The binder covers a long, largely hydrophobic stretch of a DUF3301 domain-containing protein from a Cellvibrionales bacterium. Most of this surface is helical, with leucines and aromatic rings set among a few charged side chains, and beside it lies the edge of a β-strand.

Target sequence: MSLSIYHILFLSLGLLLGWYFFSELKVRELTLQAARKHCQLMQVQLLDQSVGLYRVWFKRGADKRLHWWRNYQFEFTSTGEERYQGFIIVLGNRVESIDLGVHKFPDQEN

The starting design, an 87-residue minibinder: HLLALRIRRRNREIIRYRRQQRQQRRAARAARRAARAAAAPPLPPEEILEAAEEDLIEDLNDKIEEAQDEIQEIFVEMFVRLLELAQ

Modelled complex:
Amino acid sequence: MSLSIYHILFLSLGLLLGWYFFSELKVRELTLQAARKHCQLMQVQLLDQSVGLYRVWFKRGADKRLHWWRNYQFEFTSTGEERYQGFIIVLGNRVESIDLGVHKFPDQEN
Amino acid sequence: HLLALRIRRRNREIIRYRRQQRQQRRAARAARRAARAAAAPPLPPEEILEAAEEDLIEDLNDKIEEAQDEIQEIFVEMFVRLLELAQ
């Protein structure tokens, strides 16, 4: 049995796994940056400077292929008194939406 | 050897195409942003906020694609070099 063929296949599998791992790390980093910007846009404050993986699933994307669906959770506050949960939905390599959920708006007198 | 050259060329073509598409999307977003800023009468605040959110998501997706292209270049080169060693 040729060892070179099995070695190539095994190394290729390792490279593919590495490719996925680094891609996922970068997606997580960019998603955190987007959460900061979105909170600034909505005039709320991001509490923990991190996002956590809340839920994963497989879903069909726009190209009708099965994709890795991920729902990241972060916390924010609008008044500093309460914590609210926001969600970022990622399908495959594409962010679908950023949702802040229900929260109190800052008190605006005028 | 020929197979390795074809893989490198195809990878470079794909990445170039994606880069061109991102540049077009960024230019379109910049044009839309400038049009909103120059609007007379000024757009309602709700409409401005909604448009800014869409721009944020599009910009995020472009940055993700750019980062994944950089990663793809590295890993495709490693695969090609693995093929050259096996020959």
């Amino acid at each position: 049995m040729s060892l070179s063929i099995y070695h190539i296949l095994f190394l290729s599998l390792g490279l593919l796994l590495g490719w996925y791992f680094f891609s996922e790390l970068k997606v997580r980093e960019l998603t955190l940056q987007a959460a900061r910007k979105h909170c600034q846009l909505m005039q709320v404050q991001l509490l923990d400077q991190s996002v956590g993986l809340y839920r994963v699933w497989f879903k069909r994307g726009a190209d009708k292929r099965l994709h890795w669906w991920r729902n990241y959770q972060f916390e924010f506050t609008s008044t500093g008194e309460e914590r609210y949960q926001g969600f970022i939905i990622v399908l495959g390599n594409r962010v679908e939406s950023i949702d802040l959920g229900v929260h109190k708006f800052p008190d605006q007198e005028n | 050897h020929l197979l390795a050259l074809r893989i490198r060329r195809r990878n470079r073509e794909i990445i170039r195409y994606r880069r061109q598409q991102r540049q077009q999307r960024r230019a379109a977003r910049a044009a839309r942003r400038a049009a909103r800023a120059a609007a007379a009468p000024p757009l309602p605040p709700e409409e401005i906020l909604e448009a800014a959110e869409e721009d944020l998501i599009e910009d995020l997706n472009d940055k993700i694609e750019e980062a994944q292209d950089e990663i793809q270049e590295i890993f495709v080169e490693m695969f090609v070099r693995l093929l050259e060693l096996a020959q």

All structures and outcomes here come from computational prediction, and none has been measured. The binder lays its second helix along the target. Its Leu49 and Leu56 sit near the target's His38 and Leu41, its Asn61 meets the strand at Val95, and its Phe75 and Phe79 lie by Leu15 and Trp19. Each round alters the best design so far, and changes always refer to binder positions.

Round 1 tries N61K+I64V, which is far inferior by the score. The binder's Asn61 hydrogen-bonds to the backbone of target Val95 and rests against Arg94, while Ile64 touches target Leu30. The variant has no reliable placement. Lysine may be unwelcome beside an arginine, and valine shortens a hydrophobic contact, but the two effects cannot be separated.

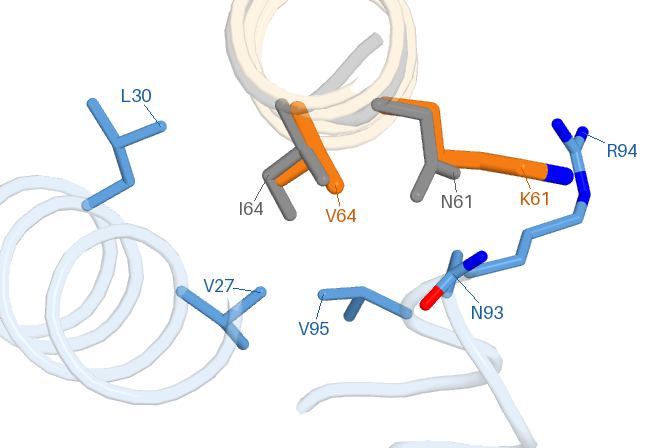
N61K+I64V laid onto the earlier pose near target Leu30, Arg94 and Val95, with old side chains gray, new ones orange and target residues blue. Only one of the repeated predictions is pictured each time, with dashes for its possible hydrogen bonds; the discussion ignores those that don't recur across predictions.

In round 2, E53H leaves the score about level. Histidine lies against target His38 just as glutamate does, which suggests that this contact needs no negative charge. Glu53 stays.

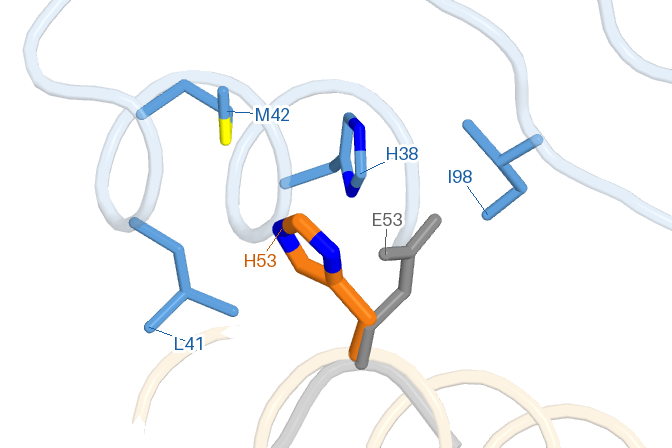
E53H beside target His38, Leu41 and Met42.

Round 3, L60S+A86I, is also roughly even by the score. The binder's Leu60 contacts target Leu30, Ala34 and Val95, whereas serine only grazes Ala34. At position 86, isoleucine turns a marginal contact with target Ile8 into real packing. A loss and a gain may cancel, and neither change is kept.

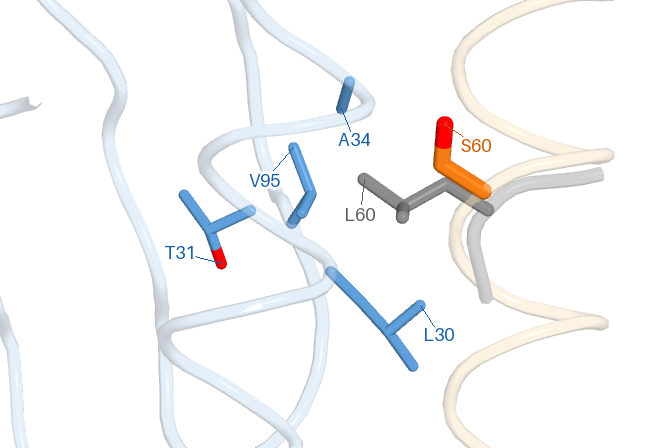
L60S among target Leu30, Ala34 and Val95.

L49F+N61I, in round 4, proves far inferior. The binder's Leu49 normally sits against target Leu41 and Met42, but the model cannot place this variant with confidence. Phenylalanine may be too bulky there, and isoleucine at 61 has no polar group to offer the strand backbone.

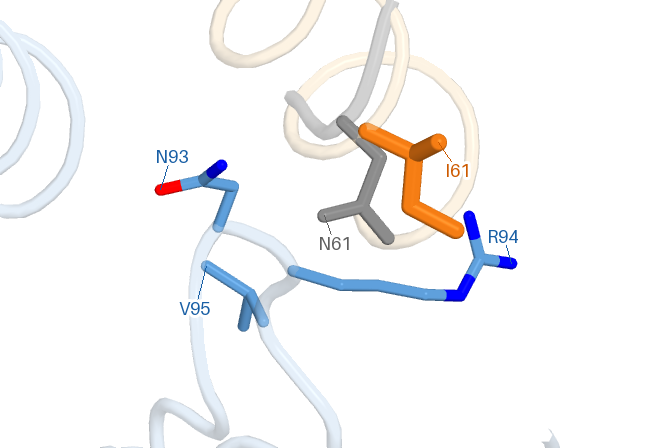
N61I overlaid on the earlier pose, near target Asn93, Arg94 and Val95.

Round 5 brings I64M+Q68M, and the result is superior by the score. Where Ile64 reaches only target Leu30, Met64 also reaches Val27 and Val95. Position 68 gives up a hydrogen bond to target Asn93 and settles against Ser23 and Lys26. Flexible, nonpolar methionines plausibly fill the space between the target's helix and strand more fully. Both are carried forward.

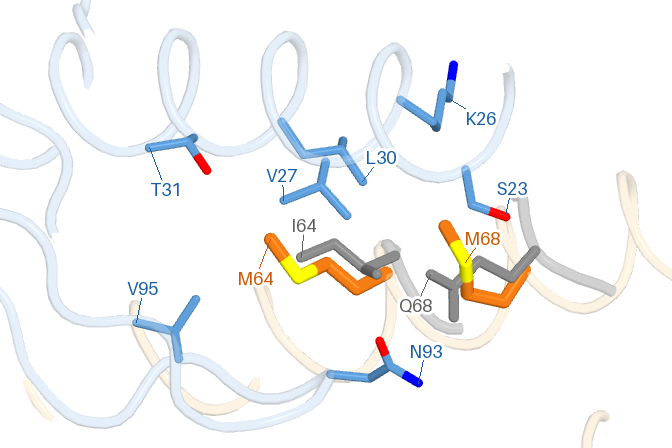
I64M+Q68M with target Ser23, Lys26, Val27, Leu30, Asn93 and Val95.

With L49D+F79V, round 6 is far inferior by the score. No dependable pose emerges. Aspartate puts a charge where leucine covers target Leu41 and Met42, which is probably costly. Valine removes a ring, although in the best design so far Phe79 only brushes target Ser12 and Leu15.

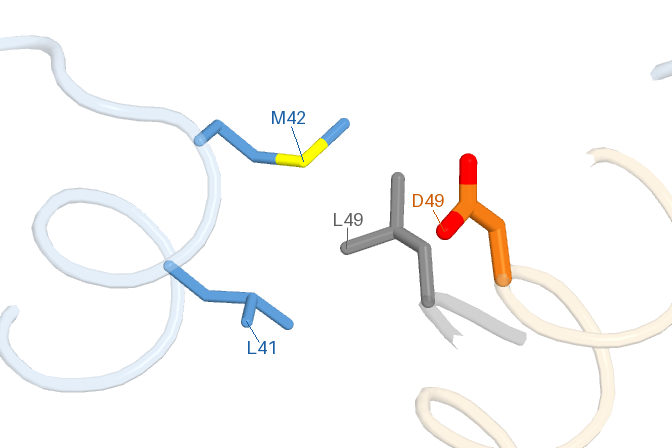
L49D next to target Leu41 and Met42.

Round 7 makes the single change I57L, and it too is far inferior. The binder's Ile57 rests on target Ile98, and with leucine the binder's placement becomes uncertain. The two side chains are isomers, so branching may matter here, though the contacts do not explain so large an effect.

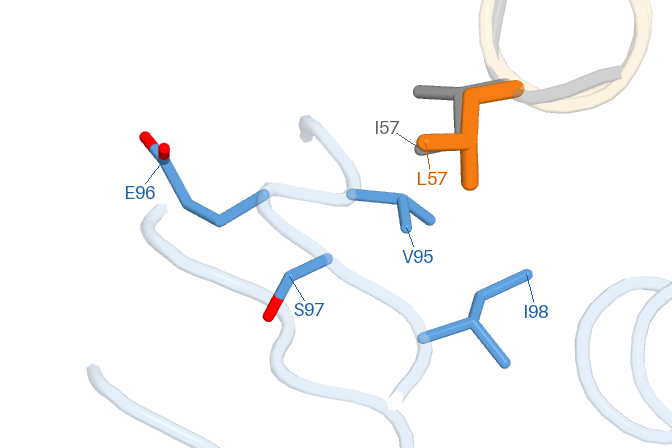
I57L superimposed on the earlier pose, by target Val95, Ser97 and Ile98.

The score rates round 8, N61Q+F75M, far inferior. The binder's Phe75 nestles among target Leu15, Gly18, Trp19 and Phe22, where glycine leaves room for a flat ring. Methionine may fill that space poorly, and glutamine may be too long for the hydrogen bond to target Val95. The variant has no trustworthy pose to settle the question.

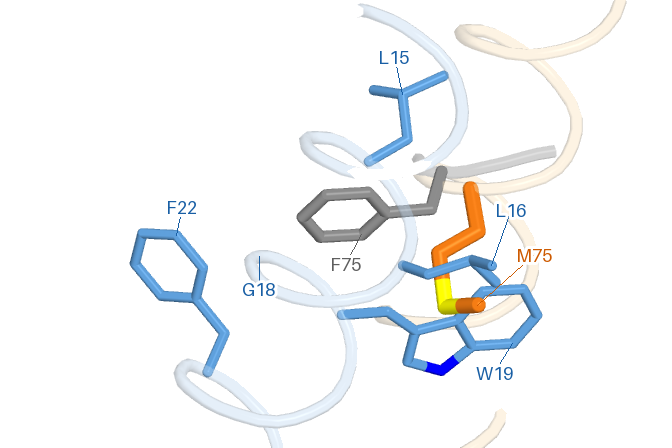
F75M laid onto the earlier pose, among target Leu15, Gly18, Trp19 and Phe22.

Round 9 introduces Q23E+A67S, which comes out superior. Binder position 23, in the first helix, has no lasting target contact before or after, and Ser67 touches target Lys26 as alanine does. Elsewhere, the binder's Phe79 gains packing against target Ser12, Leu16 and Trp19, while its Ile71 loses Trp19 and Phe22. The helix may sit slightly differently, but the contacts at the changed positions do not account for the improvement. Both changes stay.

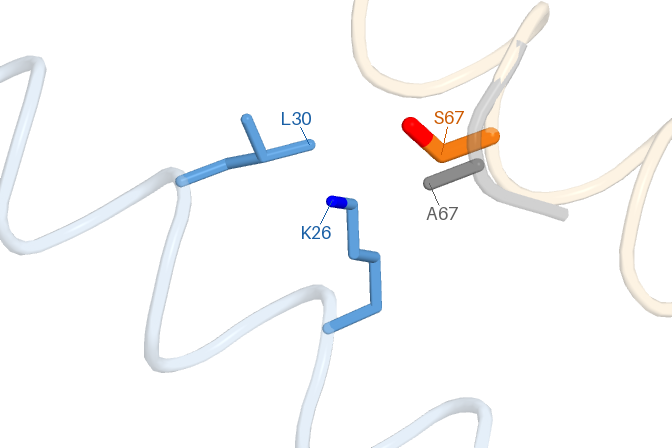
A67S near target Lys26 and Leu30.

In round 10, L56A+F79Y is far inferior by the score, and the binder again lacks a convincing pose. Alanine cannot match the reach of Leu56 across target Lys37 and His38. Tyrosine adds a hydroxyl to a ring lying among target Ser12, Leu15, Leu16 and Trp19, where it may find no partner. Either could be responsible.

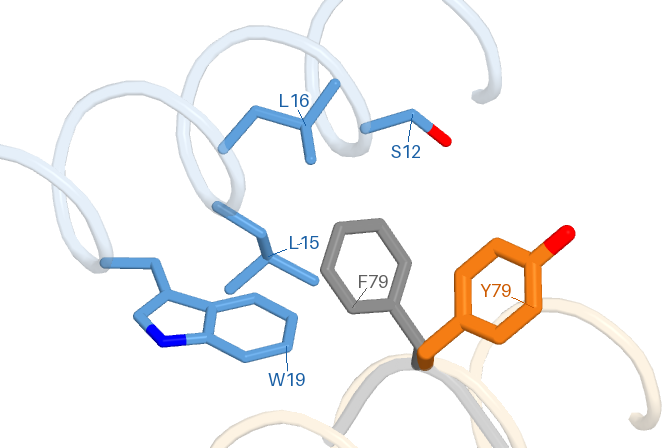
F79Y overlaid on the earlier pose, with target Ser12, Leu15, Leu16 and Trp19.

F75M+F79D makes round 11 far inferior as well. Both binder rings that cover the target's Leu15 and Trp19 are gone, and no firm placement is predicted. Burying an aspartate against such an oily patch is likely to be expensive, quite apart from the lost aromatic packing.

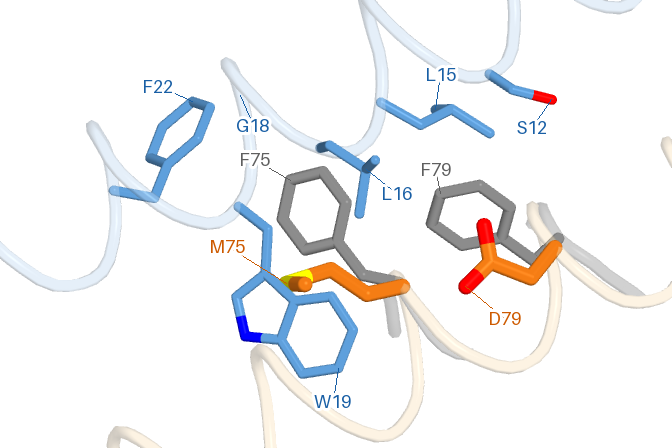
F75M+F79D set on the earlier pose, near target Leu15, Leu16, Trp19 and Phe22.

Round 12 combines N61I+I71L and is far inferior by the score. The binder's Asn61 bonds to target Val95 and its Ile71 leans on Lys26, but the variant cannot be positioned reliably. N61I is shared with round 4, which casts suspicion on a branched, nonpolar side chain at the strand edge.

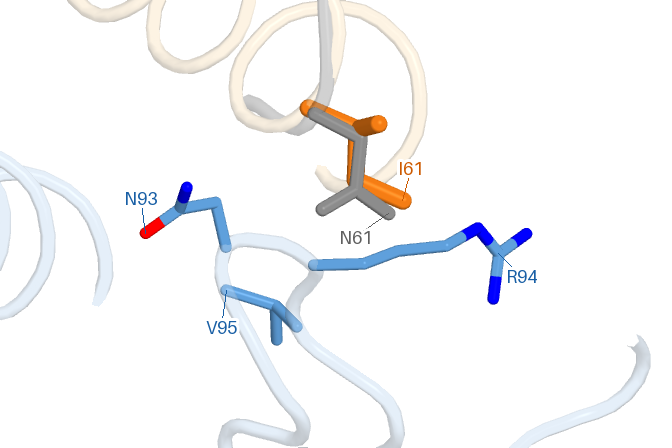
N61I placed on the earlier pose, beside target Asn93, Arg94 and Val95.

For round 13, M64Q+I71L, the score is inferior. The binder's Met64 touches target Val27, Leu30 and Asn93, while glutamine keeps only Leu30 and adds Lys26. Leu71 moves from target Lys26 to Trp19, Ser23 and Phe22, and the binder's Leu60 and Phe79 lose Val95 and Trp19, respectively. A polar amide may suit position 64 less well. Since a pose survives with I71L here, N61I looks the likelier cause in round 12.

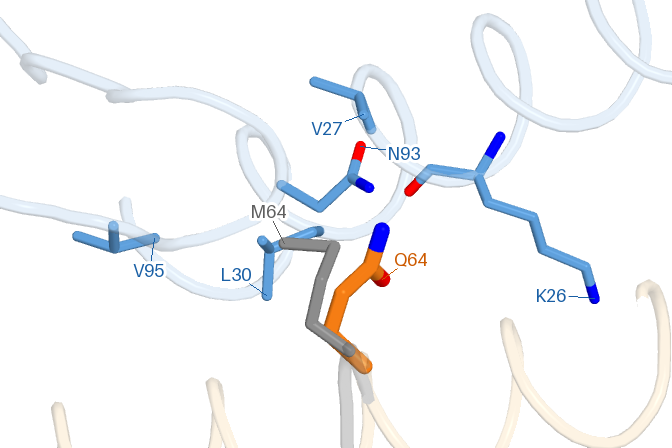
M64Q with target Lys26, Val27, Leu30 and Asn93.

Round 14 tests I71S+F79W, also inferior by the score. Ser71 gives up target Lys26 and scarcely reaches Trp19. Tryptophan at 79, despite its size, keeps only target Ser12 and Leu15, losing Leu16 and Trp19. The binder's Val76 also loses target Trp19, and both methionines shift their contacts. A larger ring need not cover more surface, although the serine may share the blame.

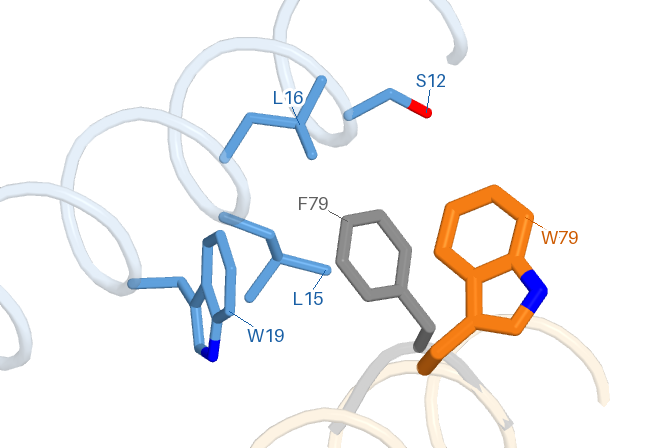
F79W by target Ser12, Leu15, Leu16 and Trp19.

L60I, alone in round 15, is superior by the score and is kept. Leucine contacts target Leu30, Ala34 and Val95, whereas isoleucine contacts Gln33 and Ala34, and the binder's Ile71 regains target Phe22. Isoleucine may seat the helix more favorably. The benefit is unlikely to be simple hydrophobic coverage, given that serine is tolerated here in round 3.

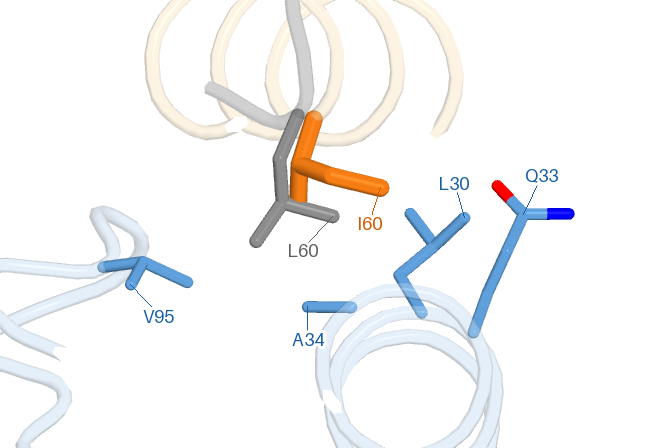
L60I among target Leu30, Gln33, Ala34 and Val95.

Round 16 applies E53K+N61S, a superior pair by the score. Lys53 keeps target His38 and extends to Met42. Ser61 no longer packs against target Val95 but preserves the hydrogen bond to its backbone and the contact with Arg94, suggesting that a small polar group is enough. The binder's Leu56 gains target Leu41 and its Ile60 gains Leu30, though Ile71 loses Phe22 and the binder's Arg25 comes near the like-charged target Arg94. Both changes are kept, and they share the credit.

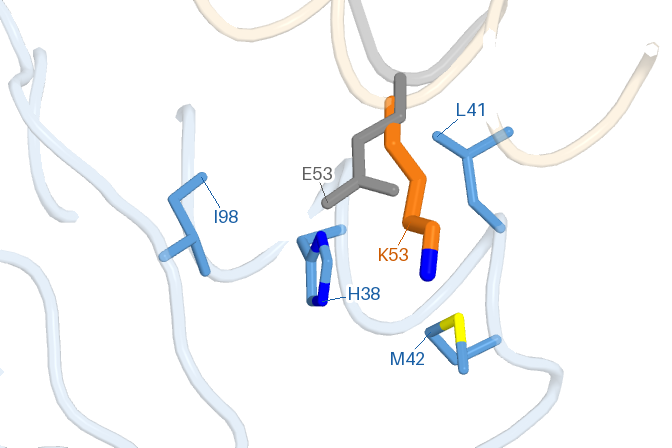
E53K beside target His38, Leu41 and Met42.

This design is the best overall, far superior to the start by the score and with a confidently predicted interface. It carries Q23E+E53K+L60I+N61S+I64M+A67S+Q68M.

Final sequence: HLLALRIRRRNREIIRYRRQQREQRRAARAARRAARAAAAPPLPPEEILEAAKEDLIEDISDKMEESMDEIQEIFVEMFVRLLELAQ

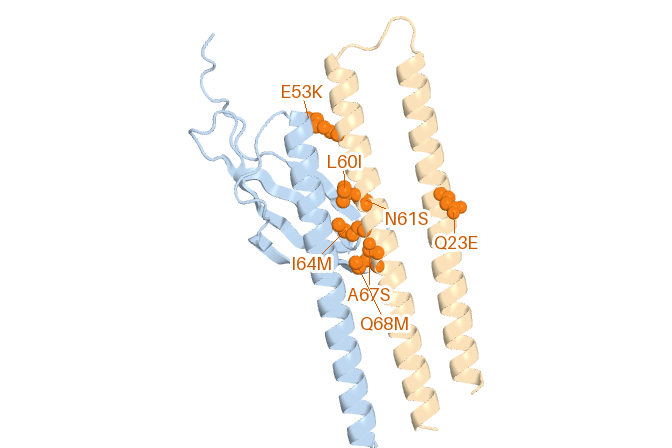
The final complex, with the target pale blue, the binder pale orange and side chains that differ from the start as orange spheres.

For this target, the predictions favor a long helix with hydrophobic contacts along its length. At one end, binder Leu49 and Leu56 cover target Leu41 and His38, and Ile57 meets Ile98. In the middle, binder Ile60, Met64 and Met68 spread over the target's Val27, Leu30 and Ala34 region. At the other end, phenylalanines at 75 and 79 cover target Leu15 and Trp19. Along the strand, the predictions favor a short polar side chain at binder position 61, serine or asparagine, bonded to the backbone of target Val95, while binder Asp62 forms a salt bridge with target Arg94 in the final model. Position 53 accepts varied side chains.

The predictions disfavor leucine at 57. With less certainty, because these changes come in pairs, they also disfavor long or nonpolar side chains at 61, charge or extra bulk at 49, alanine at 56, glutamine at 64, and the tested replacements for either phenylalanine.